# Designing a minibinder against SaeR

How does a small helical protein hold a surface that is part grease and part acid? That was the problem posed by the response regulator SaeR from Thiotrichaceae. The site combined a helix bearing hydrophobic side chains, loops rich in carboxylates, and both ends of the chain shown. Every structure and every verdict on binding here came from computation rather than experiment.

The target sequence: MERQYRLLIIDDEDAILDPYQAFFRKRKFHVDTAHNGKEGLEKLHQDEFDVAIVDIAMPVMDGISMIRAAREAGIDTDFILLTGHGGEKEAVEALNLHVEAWFYKHEIELPELLEKVQEFAEGMPLDEVRRVLSVIPEGEPV

The starting binder, 82 residues long: MSEELRKALEERLTFLLNKRVSLYRLIEKAVRVYEMAKNGEELSEDDRKFYDTFPGSKLKKAVLALIETHAEILEIEKILAQ

The two are predicted to dock like this:
């Protein structure tokens, strides 16, 4: 049996959350949601997720601020940013926070977003992992 | 090179060698557990907890860290051999 991917979607609009979670749940994802950065950060502390889709412009705590707080707490979940509008400042901050990808919310299609989410959630094929282990020596503890 | 620099590199090397062992063993466990789950084999309680809390994205990051750690080990060993 394949492991079920775990996805967190963080956006303050139910008009986004409802169809997104329905779309991903149909495709066998375990989906949780949050309505702002504070709620999203709490869920990141409480559960393990493969990927989080994060809107930048949210009330209470915006997406960049949430990701910064998560990184400071040692959370290394893969983030995909969705933004209505973004400046170069937000792009630079996203790079410094090791964000995996970002897209304009109104330009990306759900099947396209699915491909990115799956790419990050799948990780590395096991045969590739075994290949790395075959060429790197373990050694002994020193 | 100075004796101070050599000592610092040797301390760094010791740290990296131990990090490589730890990463290698973690990755081996992940591969074993993932393969057992894929084959429908029964997992122990500890292996089930590991499977539920160690996603493929964490495995990828551990593998990249192993590669980076090994590369730095090789560079330091090359410097110390001069």
């Amino acid at each position: 049996m394949e492991r079920q991917y775990r996805l967190l979607i963080i956006d303050d609009e139910d008009a986004i959350l409802d169809p997104y979670q329905a779309f991903f749940r149909k495709r066998k994802f375990h989906v949780d949601t949050a309505h702002n950065g504070k709620e999203g950060l709490e869920k990141l502390h409480q559960d393990e997720f493969d990927v989080a889709i994060v809107d930048i412009a949210m009330p209470v705590m915006d997406g960049i601020s949430m990701i910064r707080a998560a990184r400071e707490a040692g959370i290394d979940t893969d983030f995909i940013l969705l933004t209505g509008h973004g400046g170069e400042k937000e792009a630079v901050e996203a790079l410094n926070l090791h964000v995996e990808a970002w897209f304009y919310k109104h330009e990306i299609e759900l099947p396209e977003l699915l491909e990115k989410v799956q790419e990050f959630a799948e990780g590395m094929p096991l045969d590739e992992v075994r290949r790395v282990l075959s060429v790197i020596p373990e050694g002994e503890p020193v | 090179m100075s004796e101070e620099l050599r000592k610092a590199l040797e301390e760094r090397l010791t740290f990296l060698l131990n990090k490589r062992v730890s990463l290698y063993r973690l990755i081996e466990k992940a591969v074993r557990v993932y393969e057992m789950a894929k084959n429908g084999e029964e997992l122990s309680e500890d292996d089930r907890k590991f499977y539920d809390t160690f996603p493929g994205s964490k495995l990828k990051k551990a593998v990249l860290a192993l590669i980076e750690t090994h590369a730095e080990i090789l560079e330091i060993e090359k410097i110390l051999a001069q």

At the outset, the binder's first helix ran along the target from L126 to V142. Its second helix met target R3, and its third reached from the acidic loops to target I136 and P137. Each round applied a few swaps to the best design so far and was judged against it.

## Round 1: V31L/Y51E

Honestly, the V31L/Y51E mutant looked like a wash in the prediction. The longer L31 kept its hold on target V129 and R130 and also reached L126. Meanwhile, E51 only grazed target R3, where the tyrosine had packed and hydrogen-bonded. A gain may have offset a loss, or neither mattered much. The starting design stayed.

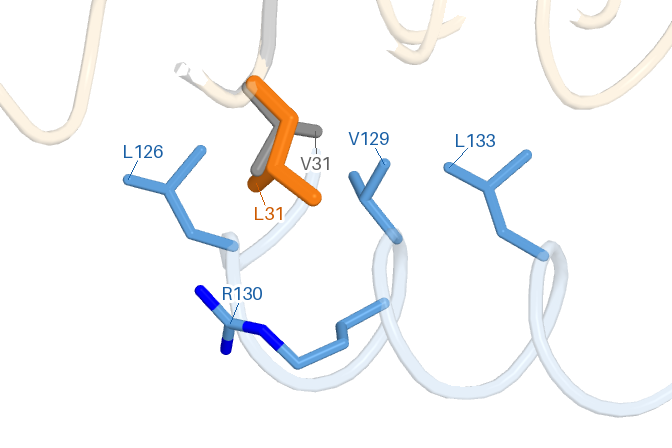
V31L beside target L126, V129, R130 and L133, with the old side chain gray, the new one orange and target residues blue. The close-ups each come from a single predicted structure, whose polar contacts are dashed; a bond that most other predictions lack is treated as absent in the text.

## Round 2: L17V/R20Q/E35R/H70A

With L17V/R20Q/E35R/H70A, the binder was predicted to grip the target worse. V17 still touched target V142, but Q20 and A70 both stopped packing against target P137. R35 found a salt bridge to target D127, at the price of placing a positive charge beside R130, the glutamate's former partner. Repulsion and thinner packing were both plausible costs. The swaps were dropped.

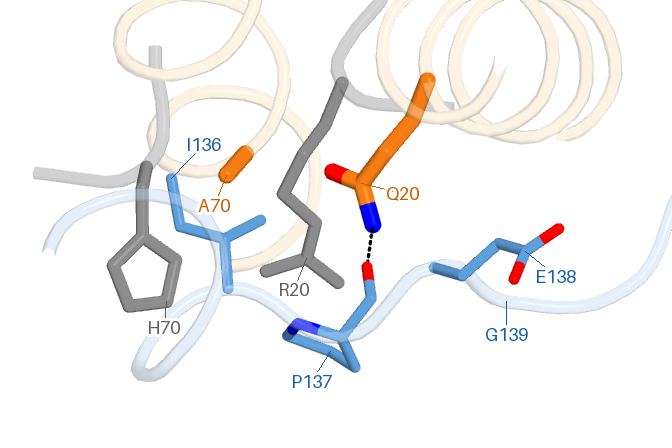
R20Q and H70A near target I136, P137, E138 and G139.

## Round 3: E28Y/Y34L/E35D/A37E

Assessed computationally, E28Y/Y34L/E35D/A37E performed like the best design so far. Y28 removed a negative charge from beside target E138 but made little contact itself. L34 still leaned on target L126, the shorter D35 left L126 while keeping the salt bridge to R130, and E37 found no stable partner. Relieving a repulsion brought no net gain in this company, and nothing was kept.

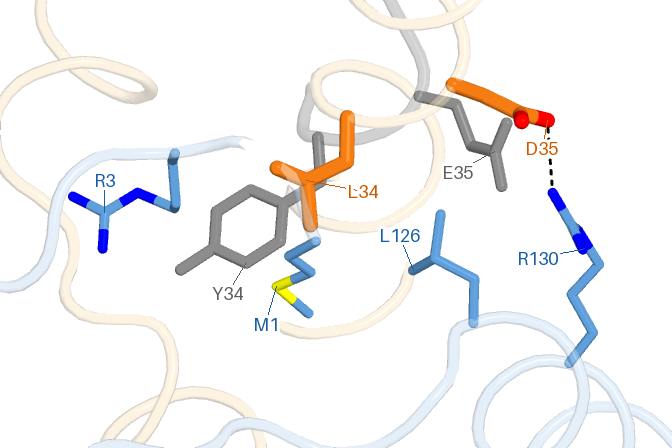
E35D and Y34L with target M1, R3, L126 and R130.

## Round 4: V21W/E35Q

The V21W/E35Q mutant also looked like a draw in the model. For all its bulk, W21 covered the same target residues as valine had: E138, E140 and P141. Q35 traded the salt bridge to target R130 for a hydrogen bond, suggesting that a neutral polar partner could serve there. The starting design remained the best so far.

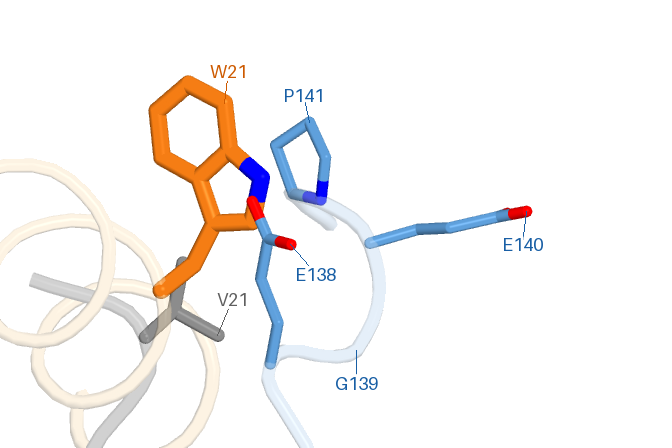
V21W against target E138, G139, E140 and P141.

## Round 5: Y24F/G40T/S57R/V63T

With Y24F/G40T/S57R/V63T, the binder was expected to grip better. Serine 57, on the third helix, had hardly reached the target, whereas arginine formed salt bridges with target E48, D50 and D76. A long side chain ending in a broad positive group suits such a cluster, making this the likeliest source of the gain, though it was not tested alone.

F24 lost the hydroxyl's hydrogen bond to the backbone of target L133 but kept the ring's packing. T63 held target M124 and V132 while releasing V129, and T40 stayed off the interface. All four swaps were carried forward.

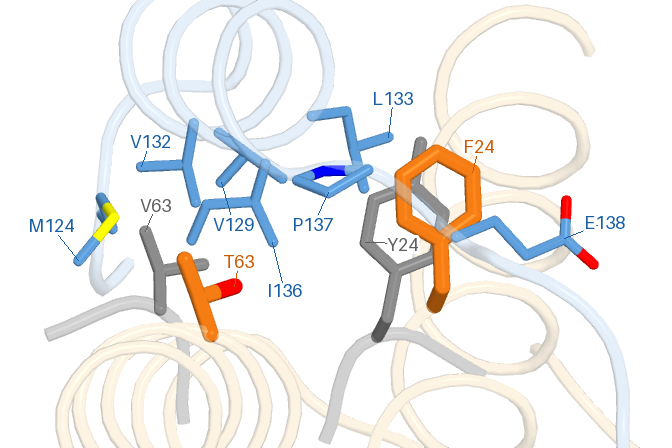
Y24F and V63T among target M124, V129, V132, L133, I136, P137 and E138.

## Round 6: E35G/Y51A/K60H/L66I

In the calculation, E35G/Y51A/K60H/L66I underperformed the best design so far. G35 had no side chain to offer target L126 or R130, and A51 let go of target R3. H60 lay against target G123 and M124, and I66 preserved the contact with I136. The two truncations seemed the more likely culprits, and the set was discarded.

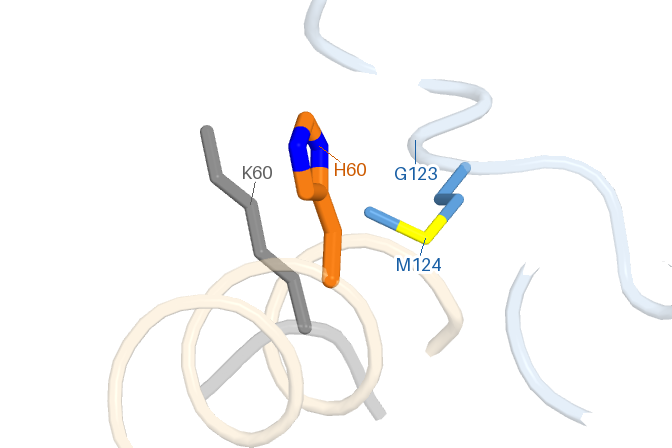
K60H next to target G123 and M124.

## Round 7: Y51Q/K58H

The Y51Q/K58H mutant looked like a step backward in predicted binding. Q51 lost the tyrosine's contact with target R3 and found no replacement. Histidine, shorter than lysine and mostly uncharged, gave up the salt bridge to target E48 and only brushed D76. Since losing Y51 had been tolerated in round 1, the missing charge was a reasonable suspect. Neither swap survived.

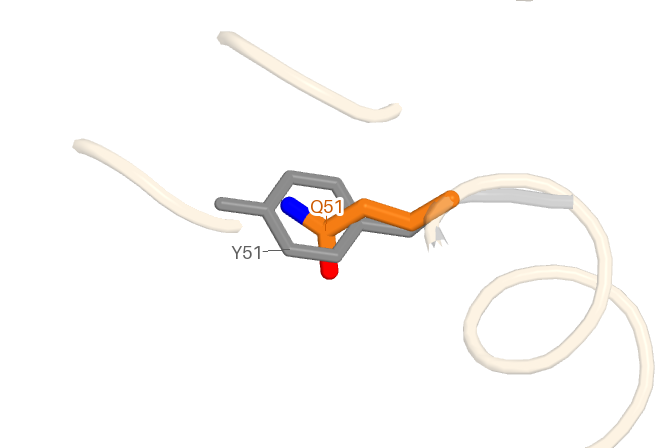
Y51Q, with the old binder laid onto the new pose and no target residue close enough to draw.

## Round 8: R48V/G56P

With R48V/G56P, the modelled grip improved. Binder R48, on the second helix, had lacked a steady partner, while valine settled against target M1. Near the start of the third helix, proline packed against target R3, Y5 and E122, where glycine had barely made contact. Proline is often comfortable in a helix's first turn, so it may have stiffened the backbone as well. Binder K58 now paired with target D76. Both swaps joined the best design so far.

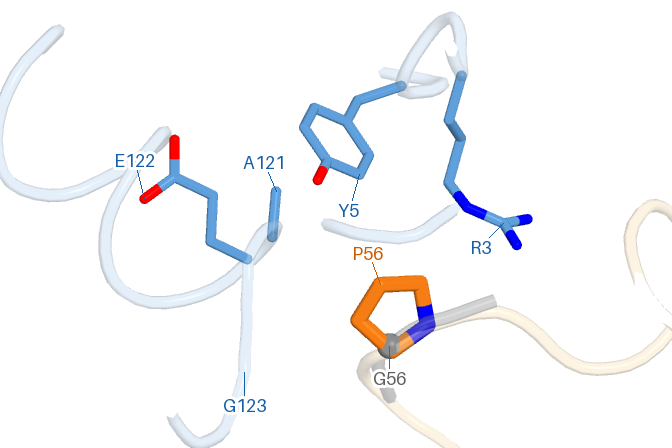
G56P beside target R3, Y5, A121, E122 and G123.

## Round 9: Y51E/I67R

Assessed in the model, Y51E/I67R fell far below the best design so far. E51 surrendered the tyrosine's packing on target M1 and R3 and its hydrogen bonds, and binder P56 slipped off R3 and Y5. R67 still touched target V132, but brought a charge to a hydrophobic spot. Y51E had been part of a neutral pair earlier, so either the arginine was costly or the tyrosine mattered more in the updated design. Both swaps were rejected.

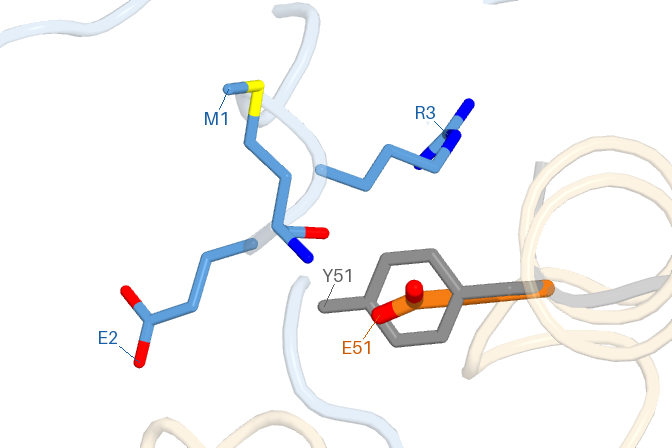
Y51E near target M1, E2 and R3.

## Round 10: A37I/P55M

The A37I/P55M mutant looked like a large step backward in the prediction. I37 packed against target M1 but lost alanine's backbone hydrogen bond to it. M55 reached target R6, E48 and D50, which proline had touched lightly or not at all. However, binder P56 left target Y5, and binder K58 lost D76. Perhaps replacing the loop's proline unsettled its neighbors, though the contacts did not fully explain so large a fall. Neither swap was kept.

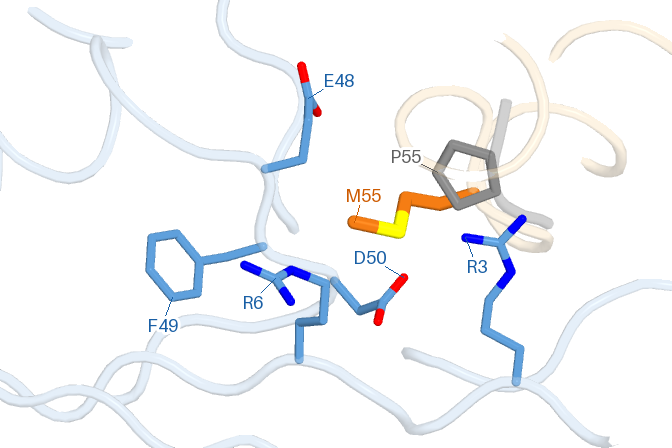
P55M with target R3, R6, E48, F49 and D50.

## Round 11: R20Y/V48L

With R20Y/V48L, the binder was computed to hold the target less well. L48 still met target M1. Y20 retained the hydrogen bond to the backbone of target P137 but stopped packing against that residue, as Q20 had in round 2. Further along, binder T14, L17 and N18 lost contacts with target V142, hinting that arginine helped position the target's tail. The pair was set aside.

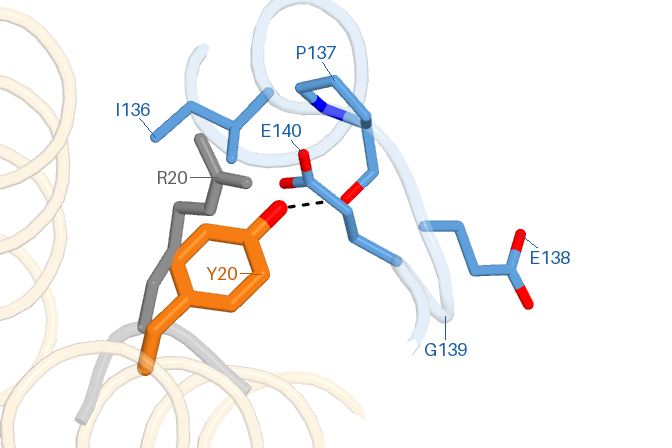
R20Y alongside target I136, P137, E138, G139 and E140.

## Round 12: E35Q/Y51L/K58E/L66K

E35Q/Y51L/K58E/L66K badly underperformed the best design so far in the prediction. No reliable pose emerged, so only the old contacts offered clues. K58E reversed a charge that had paired with target D76, L66K put a charge where leucine had covered target I136, and Y51L removed the ring beside target M1 and R3. E35Q, tolerated in round 4, was the least suspicious. All were dropped.

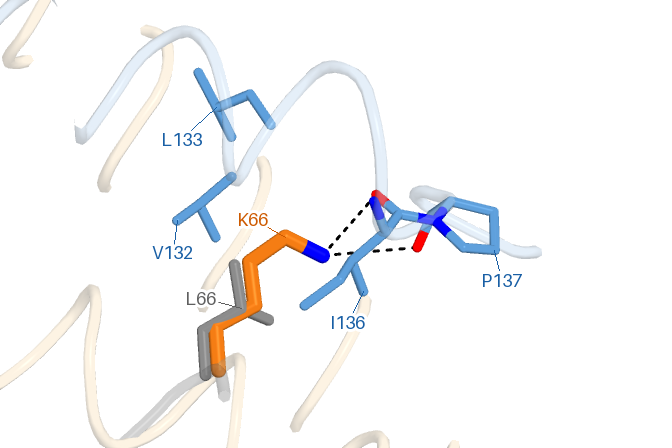
L66K near target V132, L133, I136 and P137.

## Round 13: P55E/T63F

Honestly, the P55E/T63F mutant looked like a major predicted setback. Again, the complex could not be placed with confidence. Threonine 63 had fitted against target M124 and V132, where a phenyl ring may have been too large. P55E both removed the loop's proline and introduced an acid near target D50. Either could have been responsible, and neither was retained.

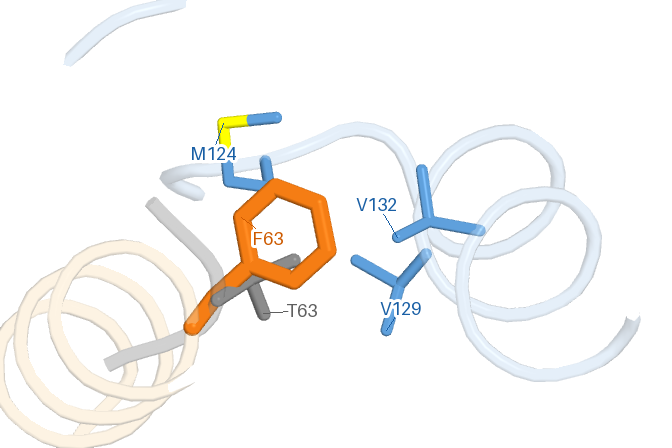
T63F with target M124, V129 and V132.

## Round 14: F54W/R57H

With F54W/R57H, the predicted grip was far weaker. W54 only skimmed target R3, just as phenylalanine had. H57 still packed against target D50 and D76 and hydrogen-bonded to D76, but the salt bridges to E48, D50 and D76 disappeared. Binder K58 lost its bridge too, and a new one from binder K60 to target D78 apparently could not compensate. The best design so far stood.

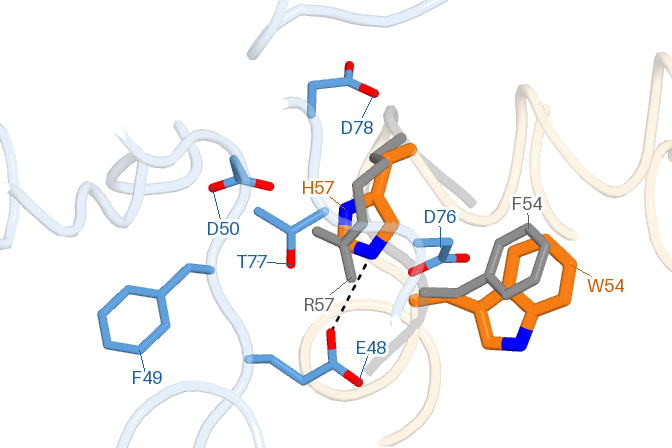
R57H and F54W with target E48, F49, D50, D76, T77 and D78.

## Round 15: Y34F/P56G

Assessed by computation, Y34F/P56G underperformed the best design so far. F34 kept the contact with target L126, while glycine gave up proline's packing against target R3, Y5 and E122. Binder K58 also parted from target D76. With V48 still present, this reversal supported the idea that proline had contributed in round 8, although Y34F kept it from being a clean test. Both swaps were discarded.

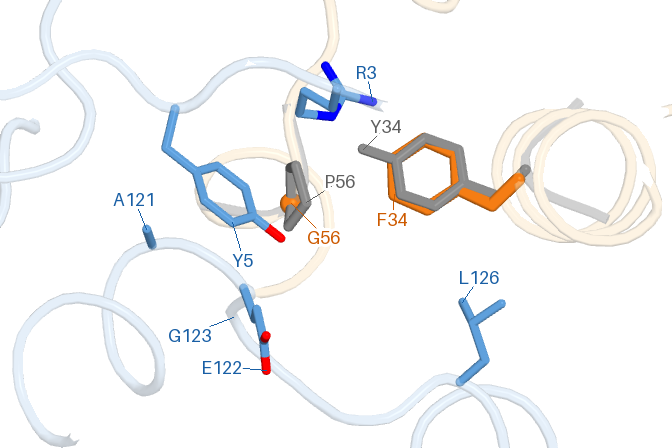
P56G and Y34F with target R3, Y5, A121, E122, G123 and L126.

## Round 16: R57Q/K61I

The R57Q/K61I mutant looked like a steep step down in modelled binding. Q57 managed only a hydrogen bond to the backbone of target D76, and I61 touched D76 but lost lysine's salt bridge to target D78. As with histidine at 57, hydrogen bonding seemed a poor substitute for charge against these acids. Neither swap went forward.

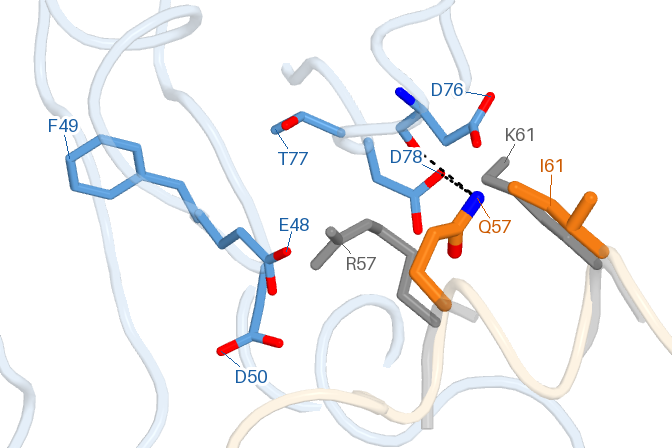
R57Q and K61I facing target E48, F49, D50, D76, T77 and D78.

## Round 17: K58R/H70N

With K58R/H70N, the binder was predicted to grip better. Lysine 58 had paired with target D76 alone, whereas arginine bridged both E48 and D76. The smaller N70 stayed on target I136 but released P137, as alanine had in round 2. The wider reach of the guanidinium group was the natural explanation, although the swaps were not separated. Both were carried forward.

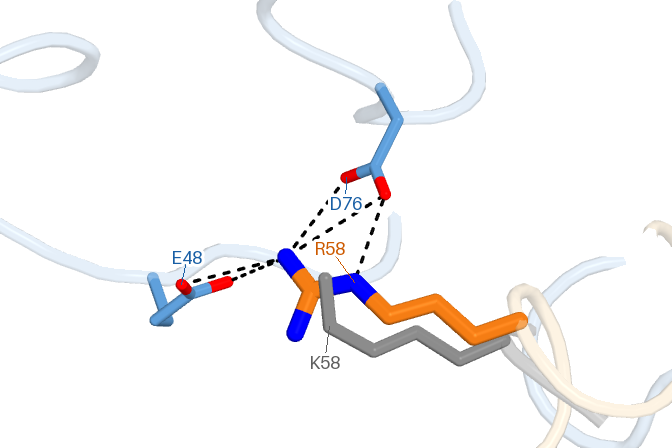
K58R with target E48 and D76.

## Round 18: I27L/R57K/R58L/K60Y

In the model, I27L/R57K/R58L/K60Y performed far worse than the best design so far. It gave no trustworthy pose. Both arginines facing target E48, D50 and D76 were gone, with only K57 preserving a charge. The swaps also altered the side chains that had covered target L133, at position 27, and G123 and M124, at position 60. Weaker pairing with the acids was plausible but unproven, and the set was rejected.

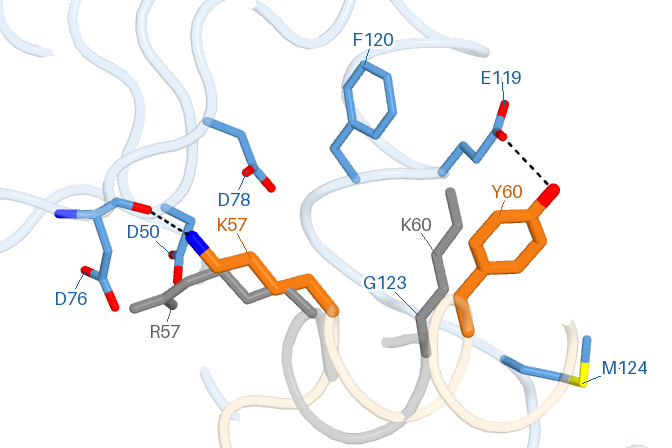
R57K and K60Y with target D50, D76, D78, E119, F120, G123 and M124.

## What this target wants from a binder

The best design overall came from round 17 and carried Y24F/G40T/R48V/G56P/S57R/K58R/V63T/H70N. It was predicted to bind far better than the starting design, with a confidently modelled interface.

Its sequence: MSEELRKALEERLTFLLNKRVSLFRLIEKAVRVYEMAKNTEELSEDDVKFYDTFPPRRLKKATLALIETNAEILEIEKILAQ

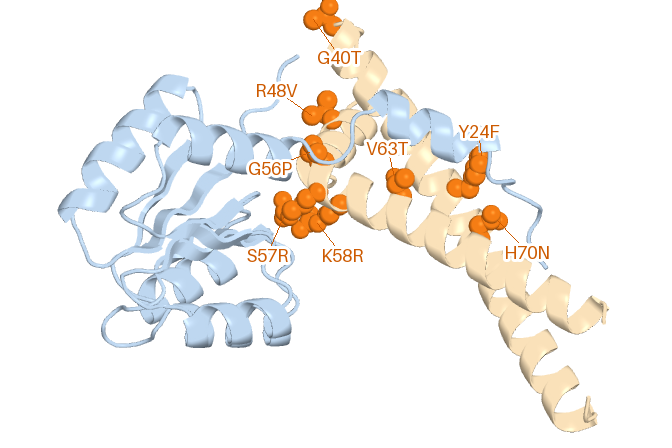
The final complex, with the target pale blue, the binder pale orange and side chains that differ from the start as orange spheres.

Above all, the predictions favored long, positive side chains facing target E48, D50 and D76, with arginines at binder positions 57 and 58. Every set that removed either positive charge fared worse. Beside them, the models favored prolines at 55 and 56 and, less consistently, tyrosine at 51 against target M1 and R3.

Along the target's hydrophobic stretch from M124 to I136, the favored design used binder F24, I27, V31, Y34, T63, L66 and I67. Binder R20 lay against target P137, and position 35 offered target R130 an acid or a neutral hydrogen-bonding partner.

The predictions argued against charges at 66 and 67, a large ring at 63, and arginine or glycine at 35, while extra bulk at 21 brought no evident benefit. Because swaps always came in groups, these preferences remained inferences, strongest where several rounds agreed.